Interviewer: The target is a bacterial peptidyl-prolyl cis-trans isomerase C: MPKAMARHILVKTEAEAAQLKKRIANGEAFDVLAKKYSTCPSGKKGGDLGEVRPGQMVRSIDLVIFKKPLREVHGPVKSQFGYHLVQVFYRD

The starting minibinder is: GRRLSPRELREYRAFVRFMRRRYPEFAEQFVAAFDRLLEQGLSVEEARELMWQHMRLMFGREFQDPRDWRNQ

Backbone model:
């Protein structure tokens, strides 16, 4: 039964997401940036999604969580609320 | 908009009340997104399922069983 552990950052624009992605690539902590810049409540806890099963998230995010390489920061990924950066730690 | 059945209207209103009570900072954003899904032709049930997926994404591991929000 597939499951994954992941976190995300949500921001309003694609440019903001791209800037944060670059800052993470340059060594800034994902969870610190999530707490500072993410516009959703999960950002207050570093963007933690906990354990995720297929179908629990919107399709665009689900595909990242279950199909993209672990540990890399993926995005920007669009949703109805803006643009996400997503990182997956574990997947069956 | 599409006309809602009495059951759909009750479920729509329950969602709006839940969001305004539990997540007032985000409620209007979520209600607007819900309205937009209904305007695109989704049923209230389909729109609610997508909203649950968005809420799980937005609130993370702290998002509770959807049944609990109806009793708020």
């Amino acid at each position: 039964m597939p499951k994954a552990m992941a976190r995300h950052i949500l921001v309003k624009t694609e440019a903001e997401a791209a800037q944060l992605k670059k800052r993470i690539a340059n060594g800034e902590a994902f969870d610190v940036l999530a707490k500072k810049y993410s516009t959703c409540p999960s950002g207050k806890k570093g963007g933690d999604l906990g354990e995720v099963r297929p179908g629990q998230m919107v399709r665009s995010i689900d595909l990242v969580i279950f199909k993209k390489p672990l540990r890399e920061v993926h995005g920007p990924v669009k949703s109805q609320f803006g643009y996400h950066l997503v990182q997956v730690f574990y997947r069956d | 908009g599409r006309r809602l059945s009495p059951r759909e209207l009750r479920e729509y209103r329950a969602f709006v009340r839940f969001m305004r009570r539990r997540y007032p900072e985000f409620a209007e954003q979520f209600v607007a997104a819900f309205d937009r899904l209904l305007e695109q032709g989704l049923s209230v049930e389909e729109a609610r399922e997508l909203m649950w997926q968005h809420m799980r994404l937005m609130f993370g591991r702290e998002f509770q069983d959807p049944r609990d929000w109806r009793n708020q």

All structures and binding effects here are computed, not measured.

What does lysine in place of the binder's Met58 do?

Designer: It makes a poorer predicted binder. Neither design has a reliable placement on the target, so contacts cannot explain why. Met58 stays.

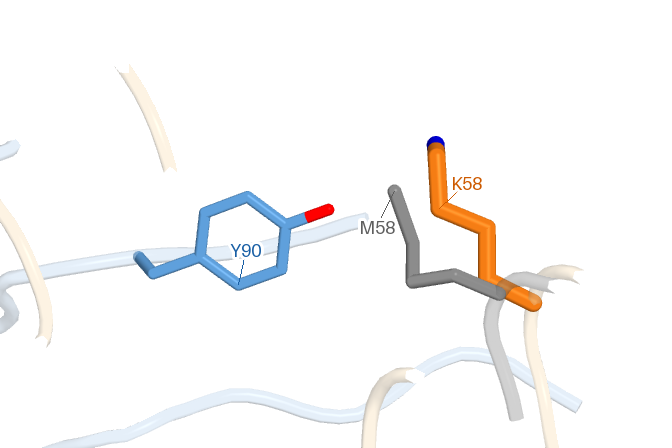
Lysine (orange) in place of Met58 (gray) near target Tyr90 (blue), with the old binder laid onto the new pose. The close-ups each come from a single predicted structure, whose polar contacts are dashed; the text counts only contacts that most of the models share.

Interviewer: And tryptophan in place of Arg56?

Designer: That mutant ranks about the same. Its binding mode is still uncertain, and the start remains the best design so far.

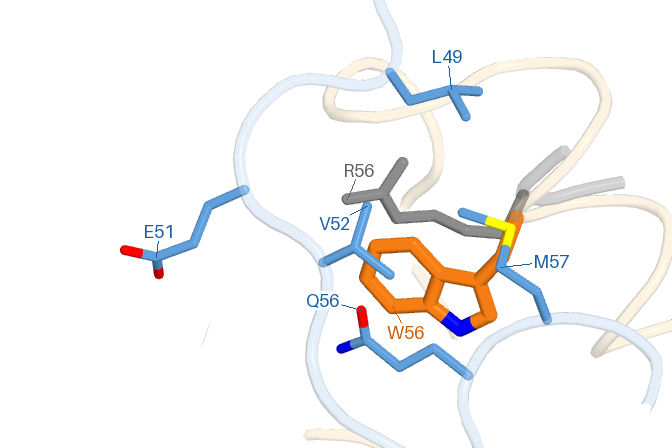
Tryptophan in place of Arg56, near target Leu49, Glu51, Gln56 and Met57.

Interviewer: What about glutamate in place of His54, with valine in place of Leu57?

Designer: The modelled interaction gets far stronger, and both edits carry forward. A defined pose appears, with binder Glu54 against target Val58 and Phe81. Binder Val57 nestles against target His8, Met57 and Ile61, and its backbone hydrogen-bonds to that histidine. Compact valine may fit this largely nonpolar patch better, but neither edit can be credited alone.

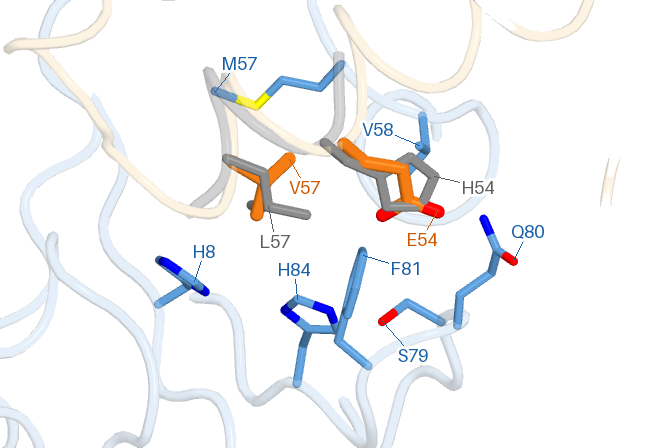
Valine in place of Leu57 and glutamate in place of His54, near target His8, Met57, Val58 and Phe81.

Interviewer: Serine in place of Arg36, and glycine in place of Arg56?

Designer: The pair ranks far worse, so both arginines stay. Binder Arg36 only grazes target Gln80, but binder Arg56 hydrogen-bonds to the backbone of target Leu49 and Glu51 and lies along Gln56 and Met57. Glycine has no side chain to do that, which may contribute to the mutant's uncertain pose.

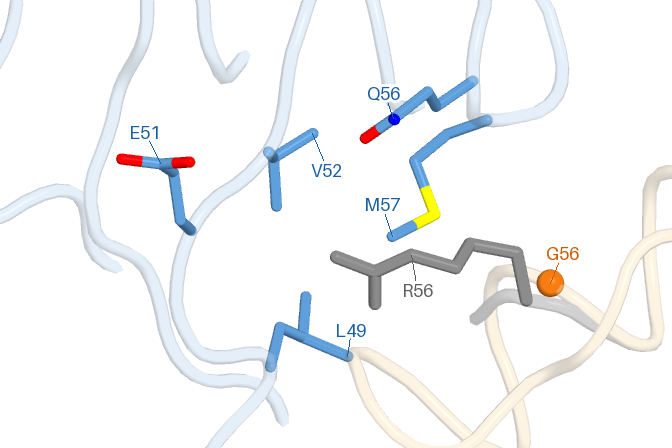
Glycine in place of Arg56, near target Leu49, Glu51, Gln56 and Met57.

Interviewer: How does tryptophan in place of Phe30 fare?

Designer: It is expected to reduce affinity and is dropped. Either ring rests on target Phe81, so the contacts don't explain the loss, though the larger one may fit less comfortably.

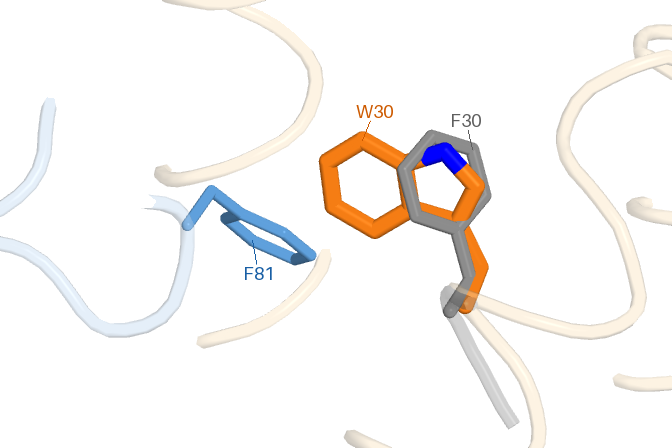
Tryptophan in place of Phe30, beside target Phe81.

Interviewer: Lysine in place of Asp65?

Designer: This is a better predicted binder and becomes the best design so far. Neither residue at this loop position makes lasting contact with the target. Elsewhere, binder Arg36 gains a hydrogen bond to target Gln80, while binder Val57 loses its packing against target His8. The charge reversal may act indirectly.

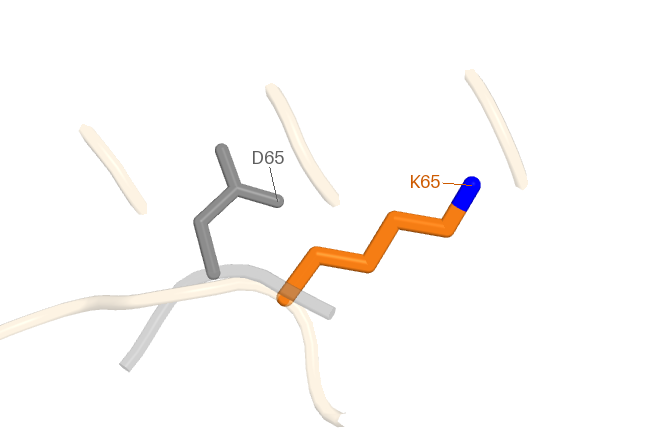
Lysine in place of Asp65, with no target residue close enough to draw.

Interviewer: What about asparagine in place of Ala33, plus tryptophan in place of Met58?

Designer: Together they are predicted to destabilize the complex, and neither is kept. Binder Asn33 still touches target Gln80, but loses alanine's backbone hydrogen bond to it and the contact with target Phe81. Tryptophan, like methionine, sits among target Leu10, Cys40, Pro41 and Phe81, but retains only part of the backbone bonding to Ser42. A new hydrogen bond from binder Glu54 to target Gln80 apparently doesn't compensate.

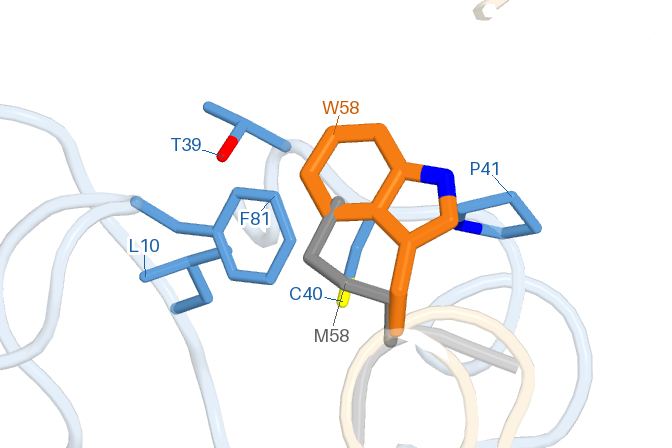
Tryptophan in place of Met58, among target Leu10, Cys40, Pro41 and Phe81.

Interviewer: Tyrosine in place of Gln29, with tryptophan in place of Ala33?

Designer: That is a far poorer predicted binder, and it is set aside. Both original residues lie against target Phe81, and the alanine also meets target Gln80. The mutant has no dependable pose, perhaps because the large rings crowd that loop.

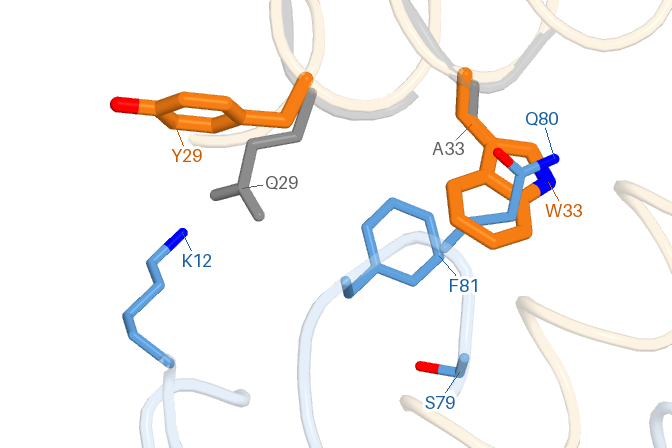
Tryptophan in place of Ala33 and tyrosine in place of Gln29, laid onto the earlier pose near target Gln80 and Phe81.

Interviewer: And tyrosine in place of Met58?

Designer: Predicted binding is about unchanged, so methionine stays. Tyrosine preserves the contacts with target Leu10, Cys40, Pro41, Ser42 and Phe81. Changes elsewhere may cancel: binder Glu54 bonds to target Gln80's backbone and binder Val57 regains target His8, while binder Gln29 leaves target Phe81.

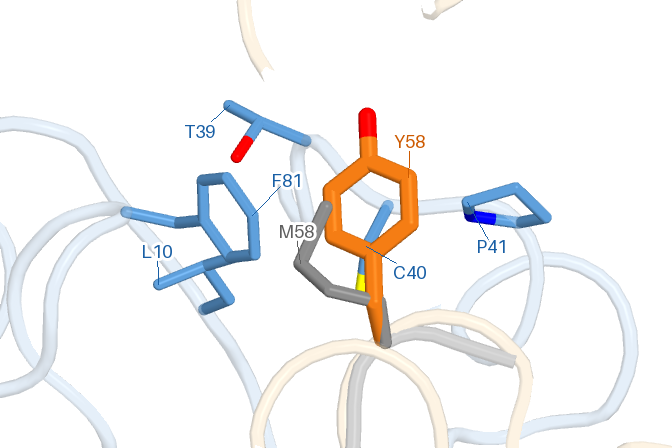
Tyrosine in place of Met58, among target Leu10, Cys40, Pro41 and Phe81.

Interviewer: What does glutamate in place of Arg56 do?

Designer: The modelled interaction gets far weaker, and arginine is retained. Glutamate still lies along target Gln56 and Met57, even hydrogen-bonding to the former, but the bonds to the backbone of target Leu49 and Glu51 vanish. Arginine can donate to backbone carbonyls and glutamate cannot, a likely reason. Binder Gln53 and Met58 also lose contact with target Gln56 and Leu10, respectively.

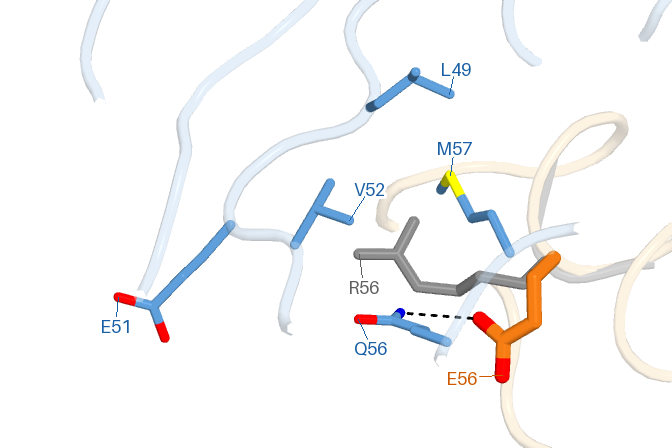
Glutamate in place of Arg56, near target Leu49, Glu51, Gln56 and Met57.

Interviewer: Arginine in place of Leu50?

Designer: It ranks worse, so leucine stays. Either residue merely brushes target Val58. Binder Met58 loses target Leu10, while binder Glu54 and Val57 gain contacts with target Gln80 and His8, leaving no clear explanation.

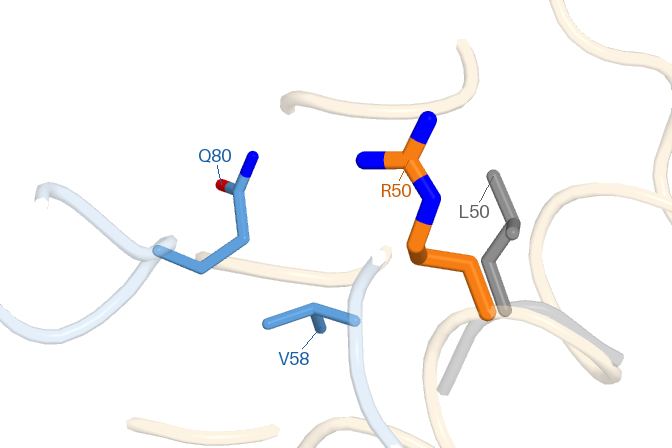
Arginine in place of Leu50, near target Val58 and Gln80.

Interviewer: Tryptophan in place of Gln53, together with serine in place of Glu54?

Designer: They are expected to reduce affinity sharply and are dropped. Binder Gln53 hydrogen-bonds to the backbone of target Gly55 and lies along Gln56, Met57 and Val58, while binder Glu54 spans target Val58, Gln80 and Phe81. The mutant cannot be placed reliably, and either added bulk or lost reach could be responsible.

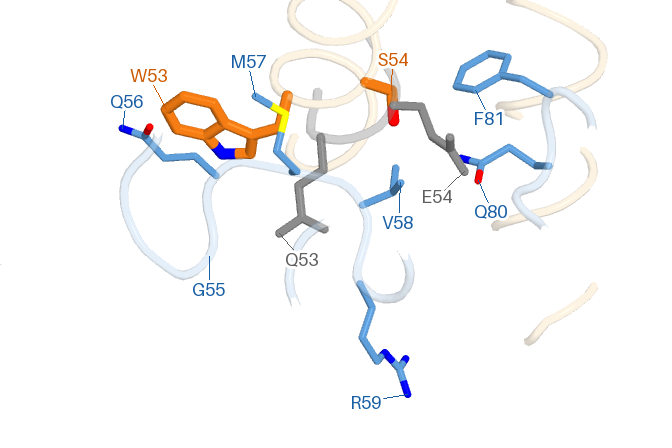
Tryptophan in place of Gln53 and serine in place of Glu54, near target Gly55, Val58 and Phe81.

Interviewer: How about methionine in place of Glu54?

Designer: It is a poorer predicted binder, so glutamate remains. Methionine keeps target Val58 and Phe81 but trades Gln80 for Ser79, and binder Ala33 also stops resting against target Gln80. A polar tip may suit this edge of the site better.

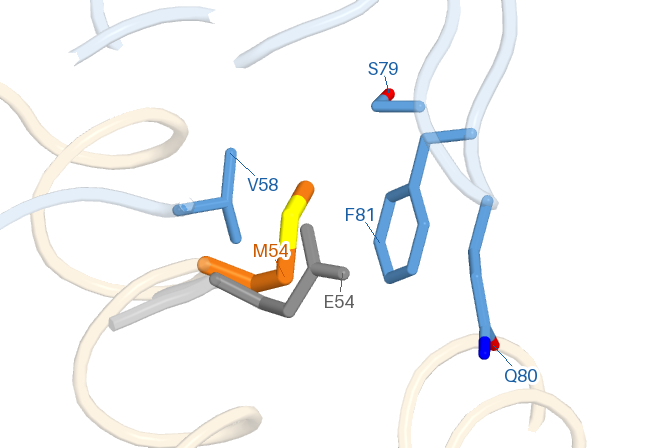
Methionine in place of Glu54, near target Val58, Ser79, Gln80 and Phe81.

Interviewer: Isoleucine in place of Glu54, and glutamate in place of Arg56?

Designer: This mutant ranks far worse and is discarded. It has no trustworthy pose to inspect. The glutamate edit is already very damaging alone, so isoleucine's share is unclear.

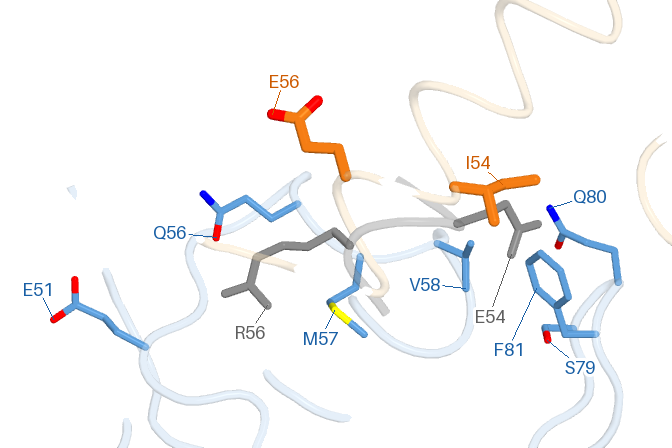
Isoleucine in place of Glu54 and glutamate in place of Arg56, near target Glu51, Met57, Val58 and Phe81.

Interviewer: What if isoleucine in place of Glu54 comes with valine in place of Phe30?

Designer: That is predicted to destabilize the complex greatly, and neither edit carries forward. Both new residues still touch target Phe81, and isoleucine keeps target Val58. However, target Gln80 loses its packing with binder positions 33 and 54 and a hydrogen bond from binder Arg36. The pair seems to loosen the hold on that loop.

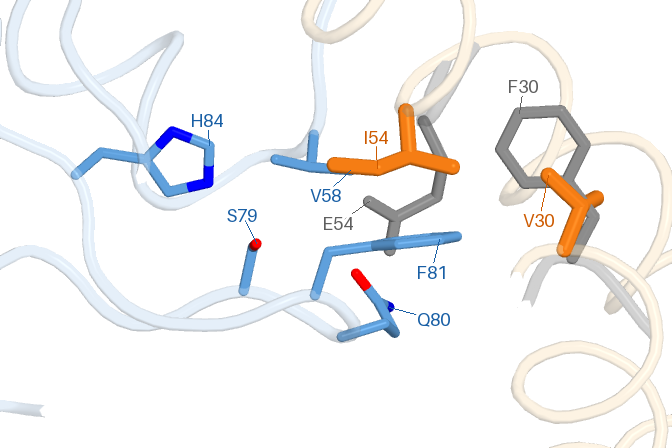
Isoleucine in place of Glu54 and valine in place of Phe30, near target Val58, Gln80 and Phe81.

Interviewer: Leucine in place of Arg36, with glutamate in place of Gln53?

Designer: The result is a much poorer predicted binder, which is not kept. The original residues hydrogen-bond to target Gln80 and the backbone of target Gly55, respectively. Neither new side chain can ordinarily donate a hydrogen bond, which may be why no clear pose emerges.

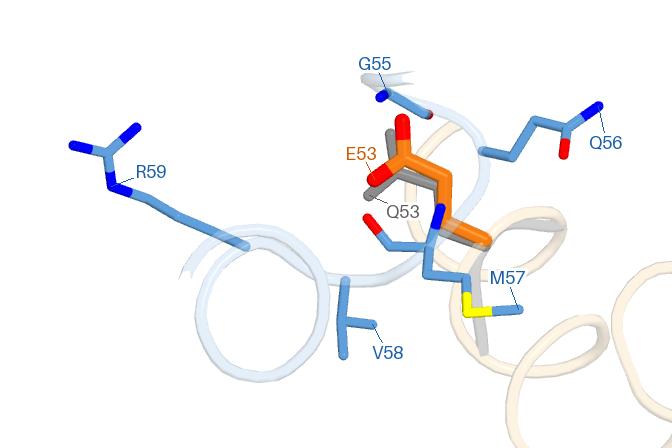
Glutamate in place of Gln53, laid onto the earlier pose near target Gly55, Gln56, Met57 and Val58.

Interviewer: Aspartate in place of Met58, and proline in place of Arg61?

Designer: The modelled interaction gets much weaker, so both originals stay. The pose becomes uncertain. Aspartate would bring charge into the nonpolar pocket around target Leu10 and Phe81, and proline cannot form arginine's salt bridge with target Asp48. Either could be costly.

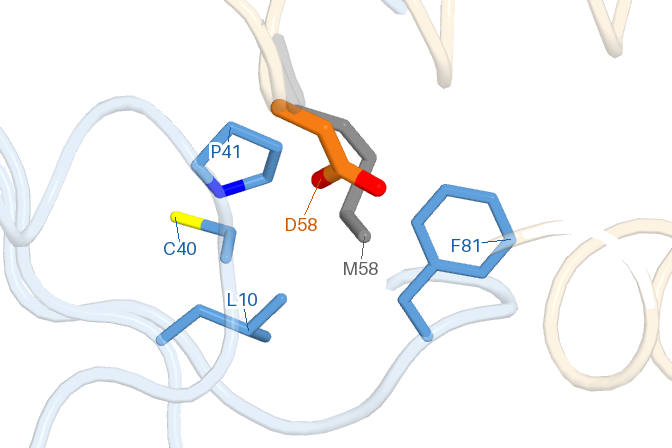
Aspartate in place of Met58, near target Leu10, Cys40, Pro41 and Phe81.

Interviewer: And tyrosine in place of Met58, with isoleucine in place of Phe59?

Designer: They are expected to enhance affinity, and both are kept. Tyrosine fills methionine's pocket and hydrogen-bonds to the backbone of target Thr39, though the bonds to target Ser42 go. Isoleucine only skims target Pro41 and Ser42, where phenylalanine rests on the proline. Binder Glu54 also bonds to target Gln80's backbone. Since tyrosine alone changes little, the smaller neighbour may let it settle differently.

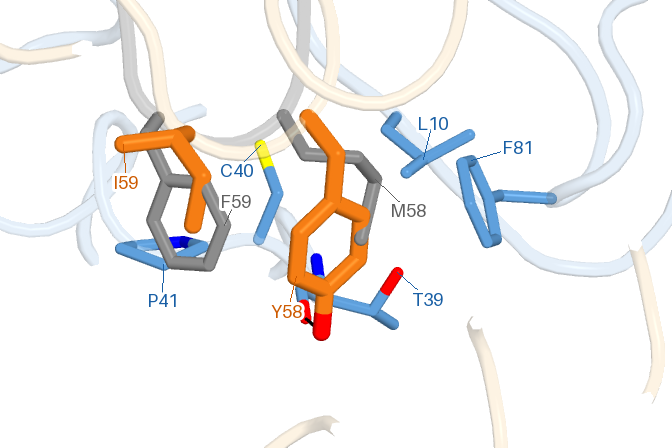
Tyrosine in place of Met58 and isoleucine in place of Phe59, near target Leu10, Thr39, Pro41 and Phe81.

Interviewer: Which design is best overall?

Designer: That one, carrying Glu54, Val57, Tyr58, Ile59 and Lys65. It ranks far better than the start and has a confidently predicted interface.

Its sequence is: GRRLSPRELREYRAFVRFMRRRYPEFAEQFVAAFDRLLEQGLSVEEARELMWQEMRVYIGREFQKPRDWRNQ

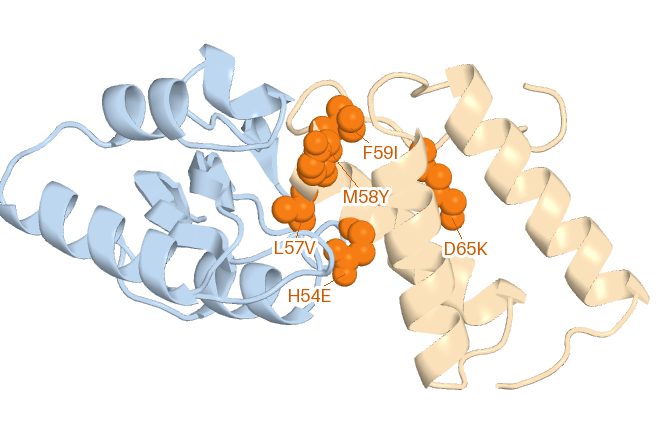
The final complex, with the target pale blue, the binder pale orange and side chains that differ from the start as orange spheres.

Interviewer: So what does this target want from a binder?

Designer: The predictions favor a nonpolar centre ringed by hydrogen bonds. On the binder's third helix, compact Val57 meets target Met57, Val58 and Ile61. Methionine or tyrosine at binder position 58 fills the pocket of target Leu10, Cys40, Pro41 and Phe81, with tyrosine beside binder Ile59 ranking best.

Around them, the models favor donors to the target's backbone at binder Gln53 and Arg56, and binder Arg61 pairs with target Asp48. The target's Gln80 and Phe81 are held by the binder's aromatic Phe30, small Ala33 and hydrogen-bonding Arg36 and Glu54. Away from the interface, lysine outranks aspartate at binder position 65.

In the binder, the predictions argue against glutamate at 56, charge at 58, methionine at 54, arginine at 50 and tryptophan at 30. Bulky residues at 29, 33 and 53 also look unfavorable, though that evidence comes only from paired edits.